# Fitting a minibinder to a ChrR-like cupin protein

This site sets leucines, alanines and prolines beside charged arginines, so a binder has to cover greasy surface without stranding the polar groups around it. The target is a ChrR-like cupin domain-containing protein from Myxococcota, and the binder is a helical, 94-residue minibinder. Every structure and binding effect described here is computed, not measured.

Target sequence: MRSIRSAPGFVRIPGTDTAVSHWEKELIDGFLADVPEDGVDALVSALSESSALGESPASPPSDLRARLLGAARHEGRFARFAAQVAELLDIDEGKANALLDGIAVPDNWYDSPIEPIRLYDLEGGPKVQAAIRGFVSMPAGSAFPEHEHLGTEHVLVVQGSFEDSSGAVHHPGDVVRMEGGTSHAFTVRPGPDLVYMFVGQGGVKIGDMVFGPDTPDL

Starting design: SEEEEKLMNEFVNLITFLRKNTDDDKLIEQIIEFLEAVFGAWMSIKDEKKKKEVGKKLIAAIDDFFENYDPEKQDPEEELKKLMKKAVKILAKR

Predicted starting complex, target first:
């Protein structure tokens, strides 16, 4: 364990493919500095002793760091979704990035008739002109009531996660297709507030209310 | 794998949450480095049953953090340190 700290700028934890650099080790020690010594030793041991975990070394997926850094960005935080947004909204990726950047702009959002659902209307290309289109935002732990899809709807999750009444959980990057005539409810999982994009032919029906292409503000 | 995606999504959600609750870029960078180390250790588990169990415990620890964190009463750095200590204990216990 301690013998791996001798090389400047690099600390290899035995039993893993992941090299913990000198900077990573110092960062971990600094972050955990007021943890009892056995807490820091436990982390280093867990990372060093693959035999204690019954494993040979493995490196994290190369996209893990990119996704974590992406989530941490001040700008372009949602850029990884631009291609999906462009395809679903029938627009170019430059426009898709601009819409995604608009999530952080409070003035783009307005309250729907159904608390706590907030809406951000989106422009789309020729193929989706007849569809309802927008971003939805909902606080963590809140619920979207039972509703019926009046045509085919696609949902793309860009922040947070939700659990469908079927029990399925959907995460950022997931595209969910729902056919007309289907109904469901969902709840927002603990964590970040939910943000998703919807593109729906015919709109939705919630109780006696219909939110369709002819409905103002939606 | 499905289990890898679940844990990765939880880590992404944690960073997303932190970005909205702190302007401390150095803290976020520290957490990212720590999460990479945790993910690597988790991926080193060869026993699929143990890997799944450890993954569920890591996810549950993050969910508990989300459910109990109150920004009006709690220092985000101290609560994150508690979460990271719990992650270390979960990995150490296999």
């Amino acid at each position: 364990m301690r013998s791996i700290r001798s090389a400047p700028g690099f600390v290899r934890i035995p039993g893993t493919d992941t090299a913990v650099s000198h900077w990573e080790k110092e960062l971990i020690d600094g972050f955990l500095a007021d943890v009892p010594e056995d807490g820091v030793d436990a982390l280093v041991s867990a990372l060093s002793e693959s035999s204690a975990l019954g494993e040979s070394p493995a490196s994290p997926p190369s996209d893990l760091r990119a996704r974590l850094l992406g989530a941490a960005r001040h700008e372009g935080r949602f850029a990884r979704f631009a291609a999906q947004v462009a395809e679903l909204l029938d627009i170019d990726e430059g426009k898709a990035n601009a819409l995604l950047d608009g999530i952080a702009v409070p003035d783009n959002w307005y309250d729907s008739p159904i608390e706590p659902i907030r809406l951000y209307d989106l422009e789309g290309g020729p193929k989706v002109q007849a569809a309802i289109r927008g971003f939805v935002s909902m606080p963590a732990g809140s619920a979207f009531p039972e509703h019926e899809h009046l045509g085919t709807e696609h949902v793309l999750v860009v922040q947070g996660s939700f659990e469908d009444s079927s029990g399925a959980v959907h995460h950022p990057g997931d595209v969910v297709r729902m056919e007309g005539g289907t109904s469901h409810a969902f709840t927002v999982r603990p964590g970040p507030d939910l943000v998703y994009m919807f593109v729906g032919q015919g709109g939705v029906k919630i109780g006696d209310m219909v939110f369709g292409p002819d409905t103002p503000d939606l | 794998s499905e289990e890898e995606e679940k844990l990765m999504n939880e880590f992404v959600n944690l960073i997303t949450f932190l970005r909205k609750n702190t302007d401390d870029d150095k803290l976020i960078e520290q957490i990212i480095e720590f999460l990479e180390a945790v993910f690597g250790a988790w991926m080193s588990i060869k026993d699929e049953k143990k890997k799944k169990e450890v993954g569920k415990k890591l996810i549950a620890a993050i969910d508990d953090f989300f459910e109990n964190y109150d920004p009006e009463k709690q220092d985000p750095e101290e609560e994150l340190k508690k979460l990271m200590k719990k992650a270390v204990k979960i990995l150490a216990k296999r």

Each trial modifies the running best, initially the starting design, and is compared with it.

## L35Y

Q: Would the L35Y variant outcompete the running best for the target?

A: No, it is predicted to lose. L35, in binder helix 2, only grazes target L68, and with tyrosine the binder has no reliable placement. The larger, more polar ring may not fit there. Leucine stays.

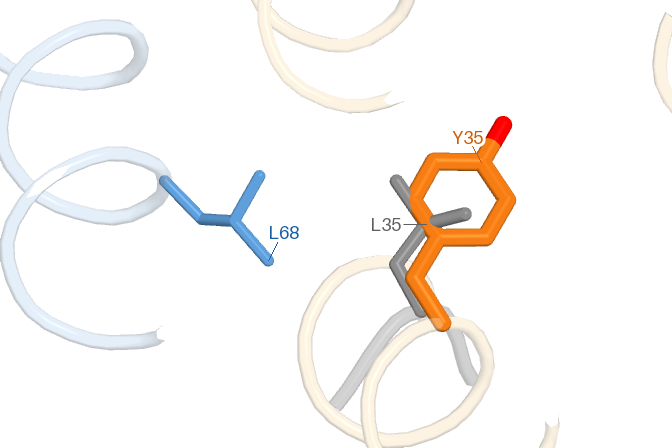
L35Y beside target L68, with the old side chain gray, the new one orange and the target's residues blue. Each close-up shows one of several predicted models, with close polar atoms joined by dashes; only those that persist from model to model count as bonds in the text.

## F66L

Q: Would swapping the running best for the F66L variant improve our hit?

A: No, the prediction is a setback. F66, in binder helix 3, rests against target P190 and G191, while leucine leaves the binding geometry uncertain. A flat aromatic face probably suits this proline-rich loop better than a branched chain. Phenylalanine stays.

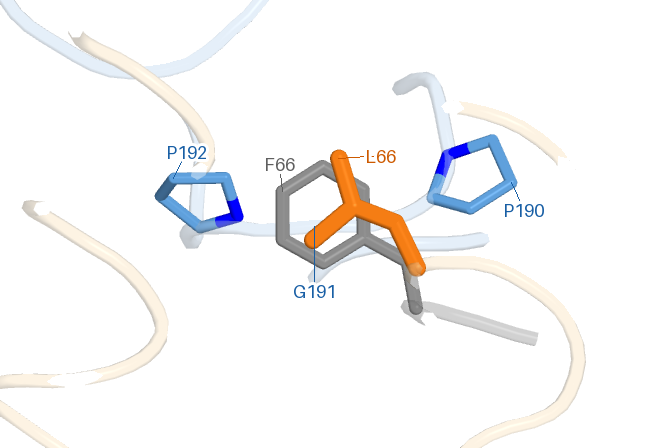
F66L with target P190, G191 and P192.

## F11I

Q: Does F11I improve binding, or is it a liability?

A: It is a predicted liability and is dropped. F11, in binder helix 1, only brushes target L68, yet isoleucine yields no convincing complex. So light a contact does not explain the loss; the ring may also support the binder's fold.

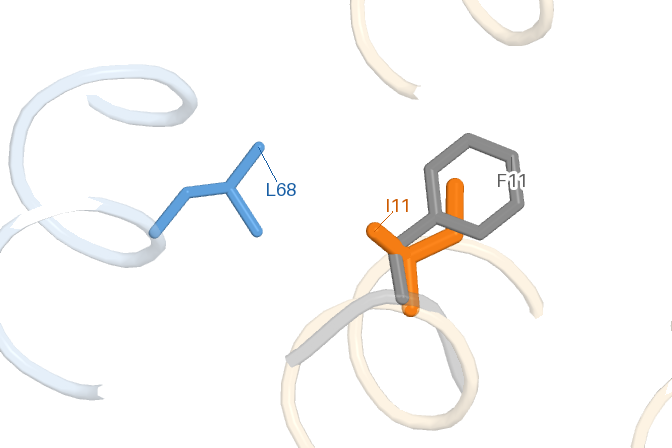
F11I with target L68.

## R94E

Q: Plainly, does R94E help or harm binding?

A: Neither, really, as modelled. Neither side chain holds a lasting target contact from the binder's last position. The pose shifts, with binder I15 gaining target L68 and binder Q30 leaving target L27. Arginine stays.

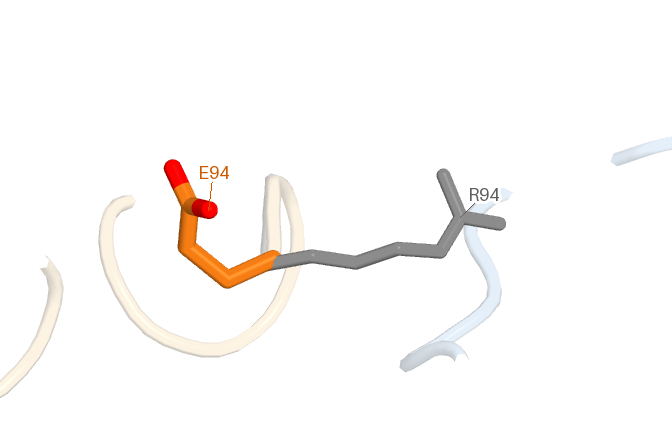
R94E, with the old binder laid onto the new pose and no target residue near enough to draw.

## K81A

Q: Is K81A likely to make the binder stickier toward the target?

A: Yes, it is predicted to be stickier. K81, in binder helix 4, lies against target F31, a contact alanine gives up. Binder I15 gains target L68 and binder Q30 loses target L27, but R94E does the same without benefit, so the contacts leave the gain unexplained. K81A is carried forward.

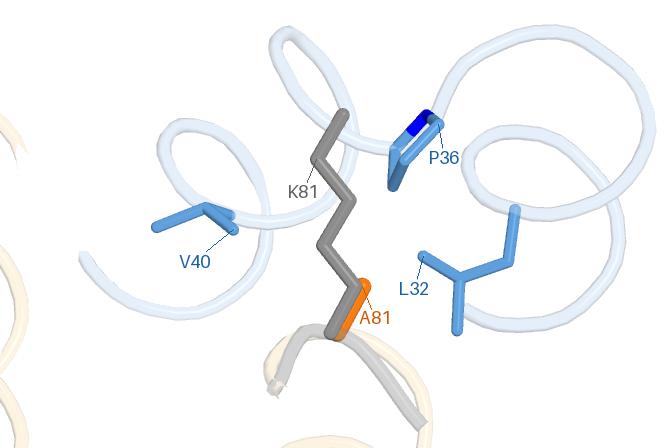
K81A with target L32, P36 and V40, the old binder overlaid on the new pose.

## K89Y

Q: Would the K89Y variant outcompete the running best?

A: No, it is expected to lose. K89, in binder helix 4, has no steady target partner. Tyrosine reaches target V35, but binder D25 loses its hydrogen bond to target H74. The new packing may not repay the disturbance elsewhere. Lysine stays.

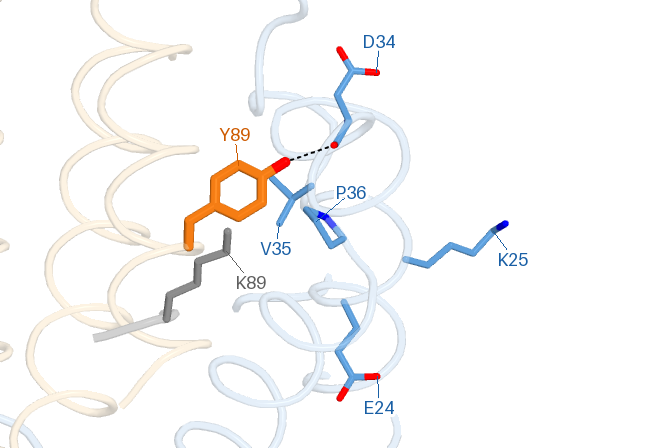
K89Y with target E24, K25, D34, V35 and P36.

## I15Y

Q: Would switching to the I15Y variant improve our hit?

A: No, it is a large predicted setback. I15, in binder helix 1, nestles against target L68, A71 and A72, whereas tyrosine leaves no trustworthy pose. This nonpolar patch probably lacks room for a big ring with a hydroxyl. Isoleucine stays.

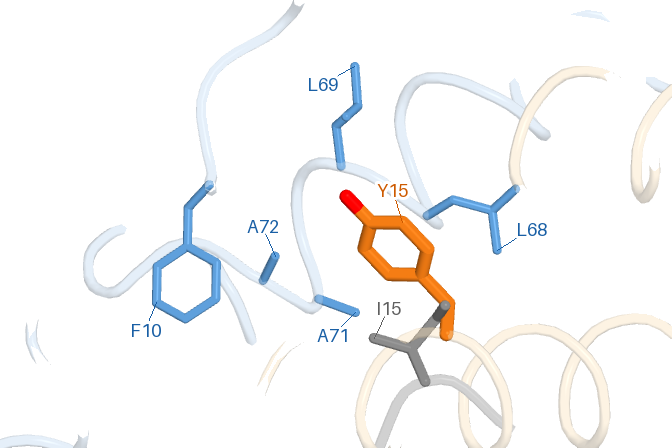
I15Y with target F10, L68, L69, A71 and A72.

## F17H

Q: Does F17H improve binding, or is it a liability?

A: It is computed to be a liability. F17, in binder helix 1, skims target P192, and histidine skims both G191 and P192. The pose moves, breaking the hydrogen bond from binder D25 to target H74. A more polar ring may suit this loop less well. Phenylalanine stays.

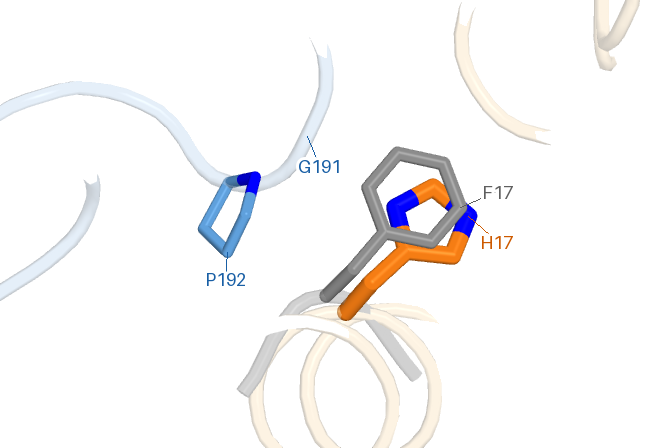
F17H with target G191 and P192, the old binder overlaid on the new pose.

## E78K

Q: Put simply, does E78K help or harm binding?

A: It harms predicted binding. Neither residue steadily touches the target from this position in binder helix 4. As the pose shifts, binder F34 meets target L43 and binder D25 loses target H74, so the charge reversal may act indirectly. Glutamate stays.

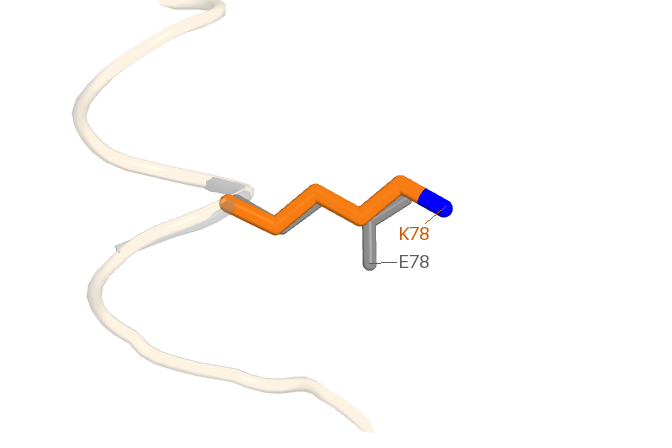
E78K, with the old binder laid onto the new pose and no target residue near enough to draw.

## E77S

Q: Is E77S likely to make the binder stickier?

A: No, predicted binding is about unchanged. Neither glutamate nor serine keeps a target contact here in binder helix 4. A shifted pose settles binder F17 against target G191 and P192, without a net benefit. Glutamate stays.

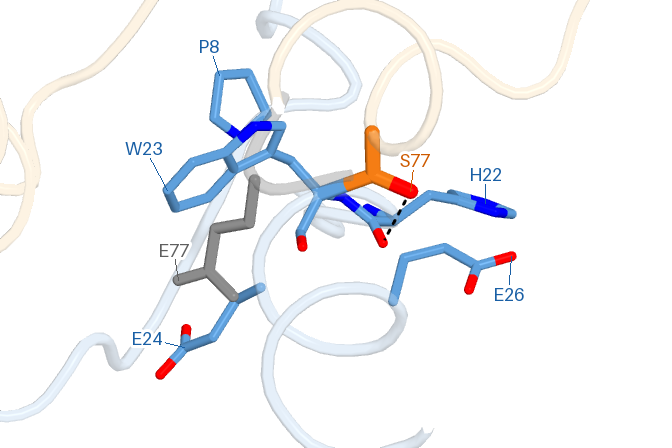
E77S with target P8, H22, W23, E24 and E26, the old binder overlaid on the new pose.

## V12W

Q: Would the V12W variant outcompete the running best?

A: Yes, it is predicted to win. V12, in binder helix 1, touches target R67, while tryptophan also reaches G70, A71, R80, F81 and P172. In the shifted pose, binder N9 packs against target P172 and hydrogen-bonds to its backbone, and binder F11 settles on target L68. The broad ring probably fills space that valine leaves empty, outweighing the lost bond between binder D25 and target H74. V12W is carried forward.

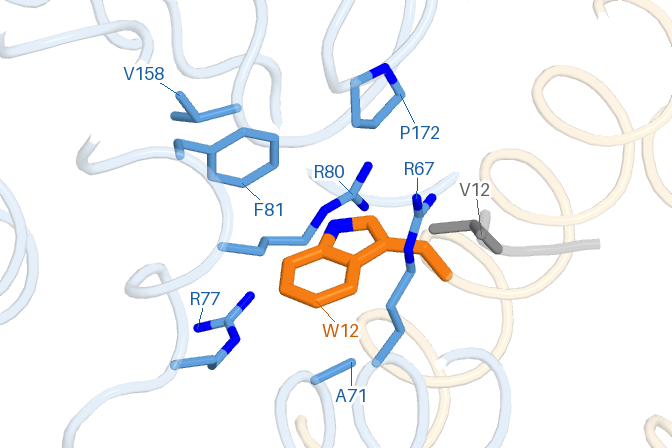
V12W with target R67, A71, R77, R80, F81, V158 and P172.

## A41Y

Q: Would swapping the running best for the A41Y variant improve our hit?

A: Yes, the prediction is an improvement. A41, in binder helix 2, has no lasting target contact. Tyrosine lies against target L47, L53 and P57 and hydrogen-bonds to the A52 backbone, so its mix of nonpolar and polar character seems to suit the spot. The pose shifts: binder L27, Q30 and E33 gain target V40, D41 and V44 respectively, while binder M84 leaves target F31. A41Y is carried forward.

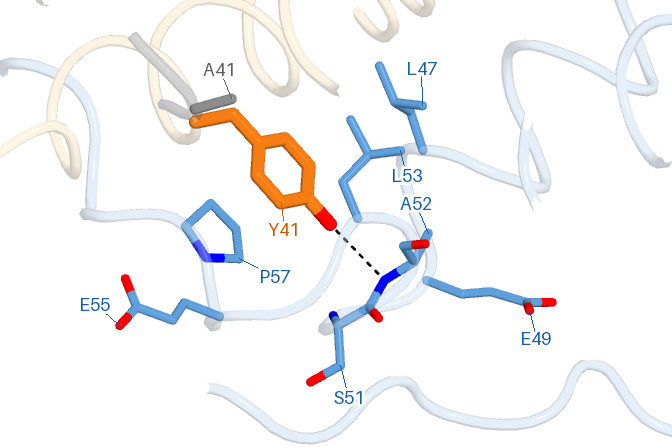
A41Y with target residues including L47, A52, L53 and P57.

## E36Q

Q: Does E36Q improve binding, or is it a liability?

A: Neither; it is modelled as neutral. E36, in binder helix 2, packs and forms a salt bridge with target R65. Glutamine loses the charge pairing but touches target L64 and R65, while binder Y41 loses target L47. The salt bridge appears dispensable, though glutamate stays.

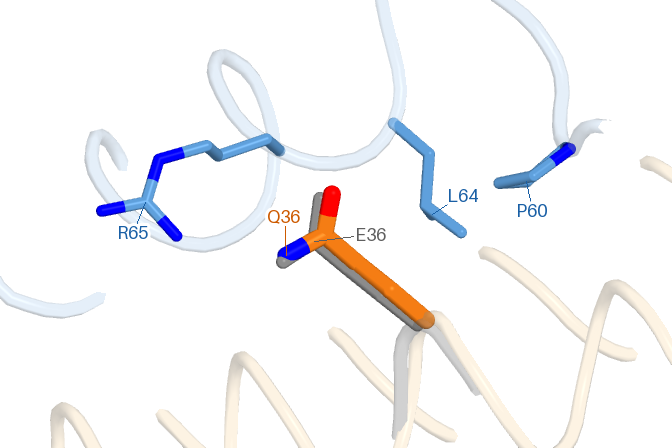
E36Q with target P60, L64 and R65.

## N9D

Q: Plainly, does N9D help or harm binding?

A: It harms predicted binding severely. N9, in binder helix 1, hydrogen-bonds to target R80 and the backbone of P172, and rests on that proline. Aspartate gives no dependable pose. It might seem a natural partner for arginine, but its side chain cannot donate a hydrogen bond to a backbone carbonyl, which may explain the loss. Asparagine stays.

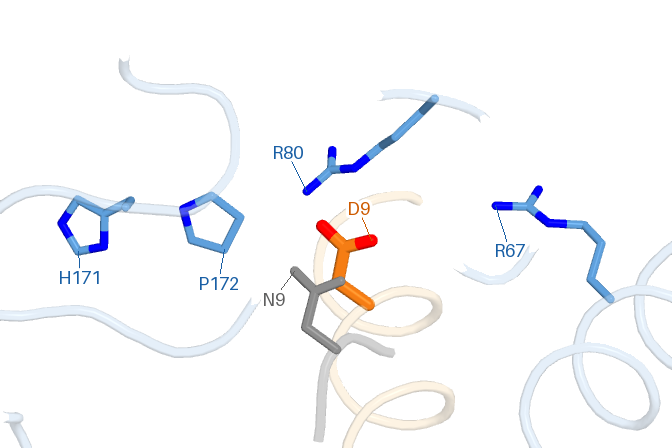
N9D with target R67, R80, H171 and P172.

## I15V

Q: Is I15V likely to make the binder stickier?

A: No, binding is expected to be about the same. Like isoleucine, valine reaches target L68, A71 and A72 from binder helix 1. The patch seems to accept a slightly smaller branched chain far more readily than tyrosine. Isoleucine stays.

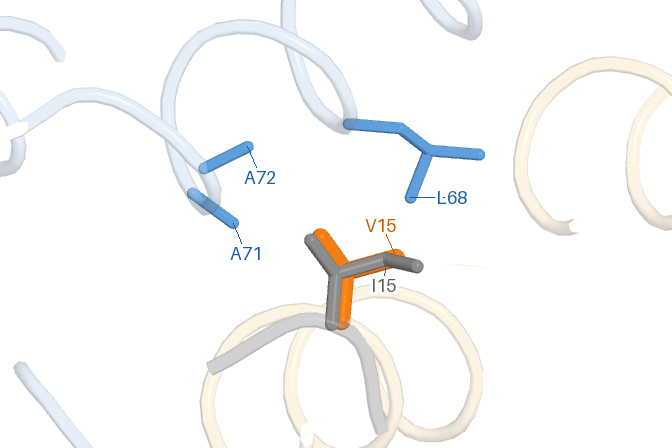
I15V with target L68, A71 and A72.

## T16A and K20W

Q: Would a variant with both T16A and K20W outcompete the running best?

A: Yes, by prediction it would. In binder helix 1, T16 touches target Q159 and P192, and alanine keeps only Q159. Binder K20's salt bridge to target D193 gives way to a tryptophan that lies against target R77 and hydrogen-bonds to Q159. Binder R19 also gains target R77. Aromatic rings often pair well with arginine, but neither replacement is tested alone, so the credit belongs to the pair. Both are carried forward.

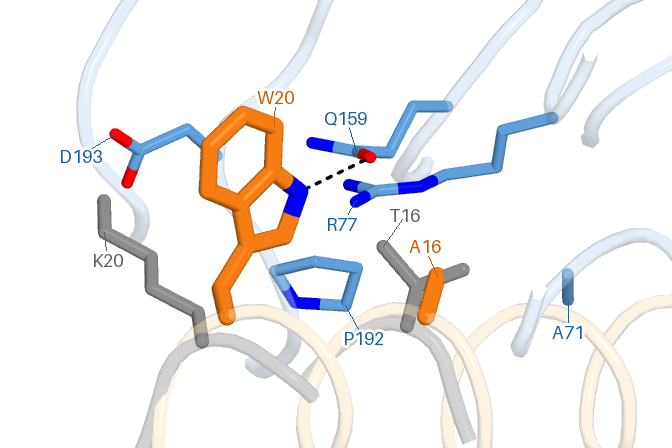
T16A and K20W with target A71, R77, Q159, P192 and D193.

## E5D

Q: Would switching to the E5D variant improve our hit?

A: No, it is a computed setback. E5, in binder helix 1, forms a salt bridge with target R67, whereas aspartate holds no steady target contact. The charge is the same, but a chain one carbon shorter probably cannot reach. Glutamate stays.

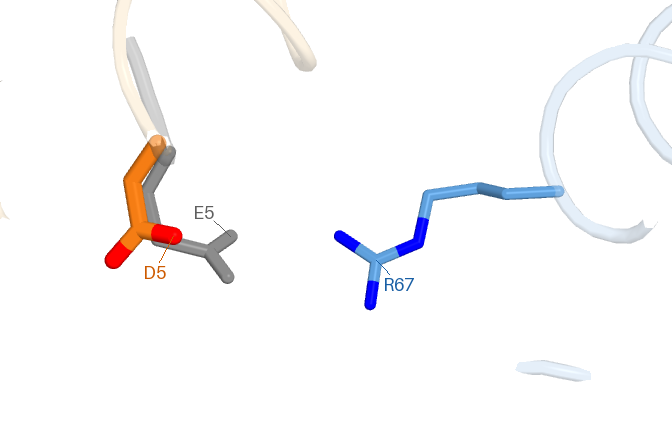
E5D with target R67.

## V12W, T16A, K20W, A41Y and K81A together

The overall best carries these replacements. It is predicted to bind far better than the starting design, with a confidently modelled interface.

Final design: SEEEEKLMNEFWNLIAFLRWNTDDDKLIEQIIEFLEAVFGYWMSIKDEKKKKEVGKKLIAAIDDFFENYDPEKQDPEEELAKLMKKAVKILAKR

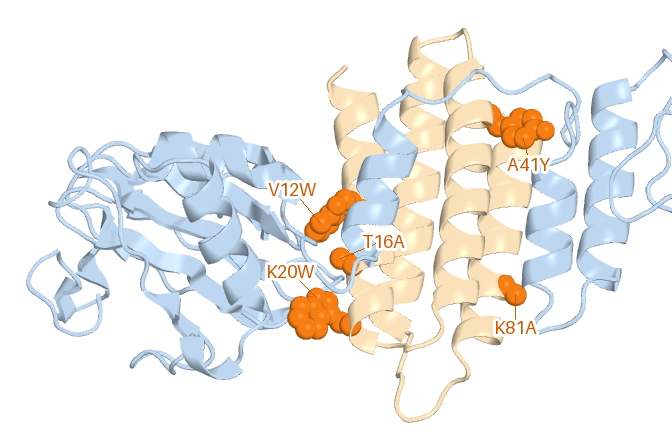
The final complex, with the target pale blue, the binder pale orange and side chains that differ from the start as orange spheres.

## What this target wants

In binder helix 1, the predictions favor a long acidic side chain at position 5 for target R67, an amide at 9 for target R80 and P172, and tryptophan at 12 between target R67, F81 and P172. Binder position 15 suits isoleucine or valine against target L68, A71 and A72. Alanine at 16 and tryptophan at 20 are favored as a pair, and phenylalanine beats the alternatives tried at 11 and 17.

Elsewhere in the binder, they favor leucine at 35, tyrosine at 41 against target L47, L53 and P57, phenylalanine at 66 on the target's P190–P192 loop, and alanine at 81. The charges at binder positions 36, 77 and 94 appear to matter little.

The predictions argue against tyrosine at binder positions 15, 35 or 89, aspartate at 5 or 9, lysine at 78, and trading the rings at 11 or 66 for branched chains.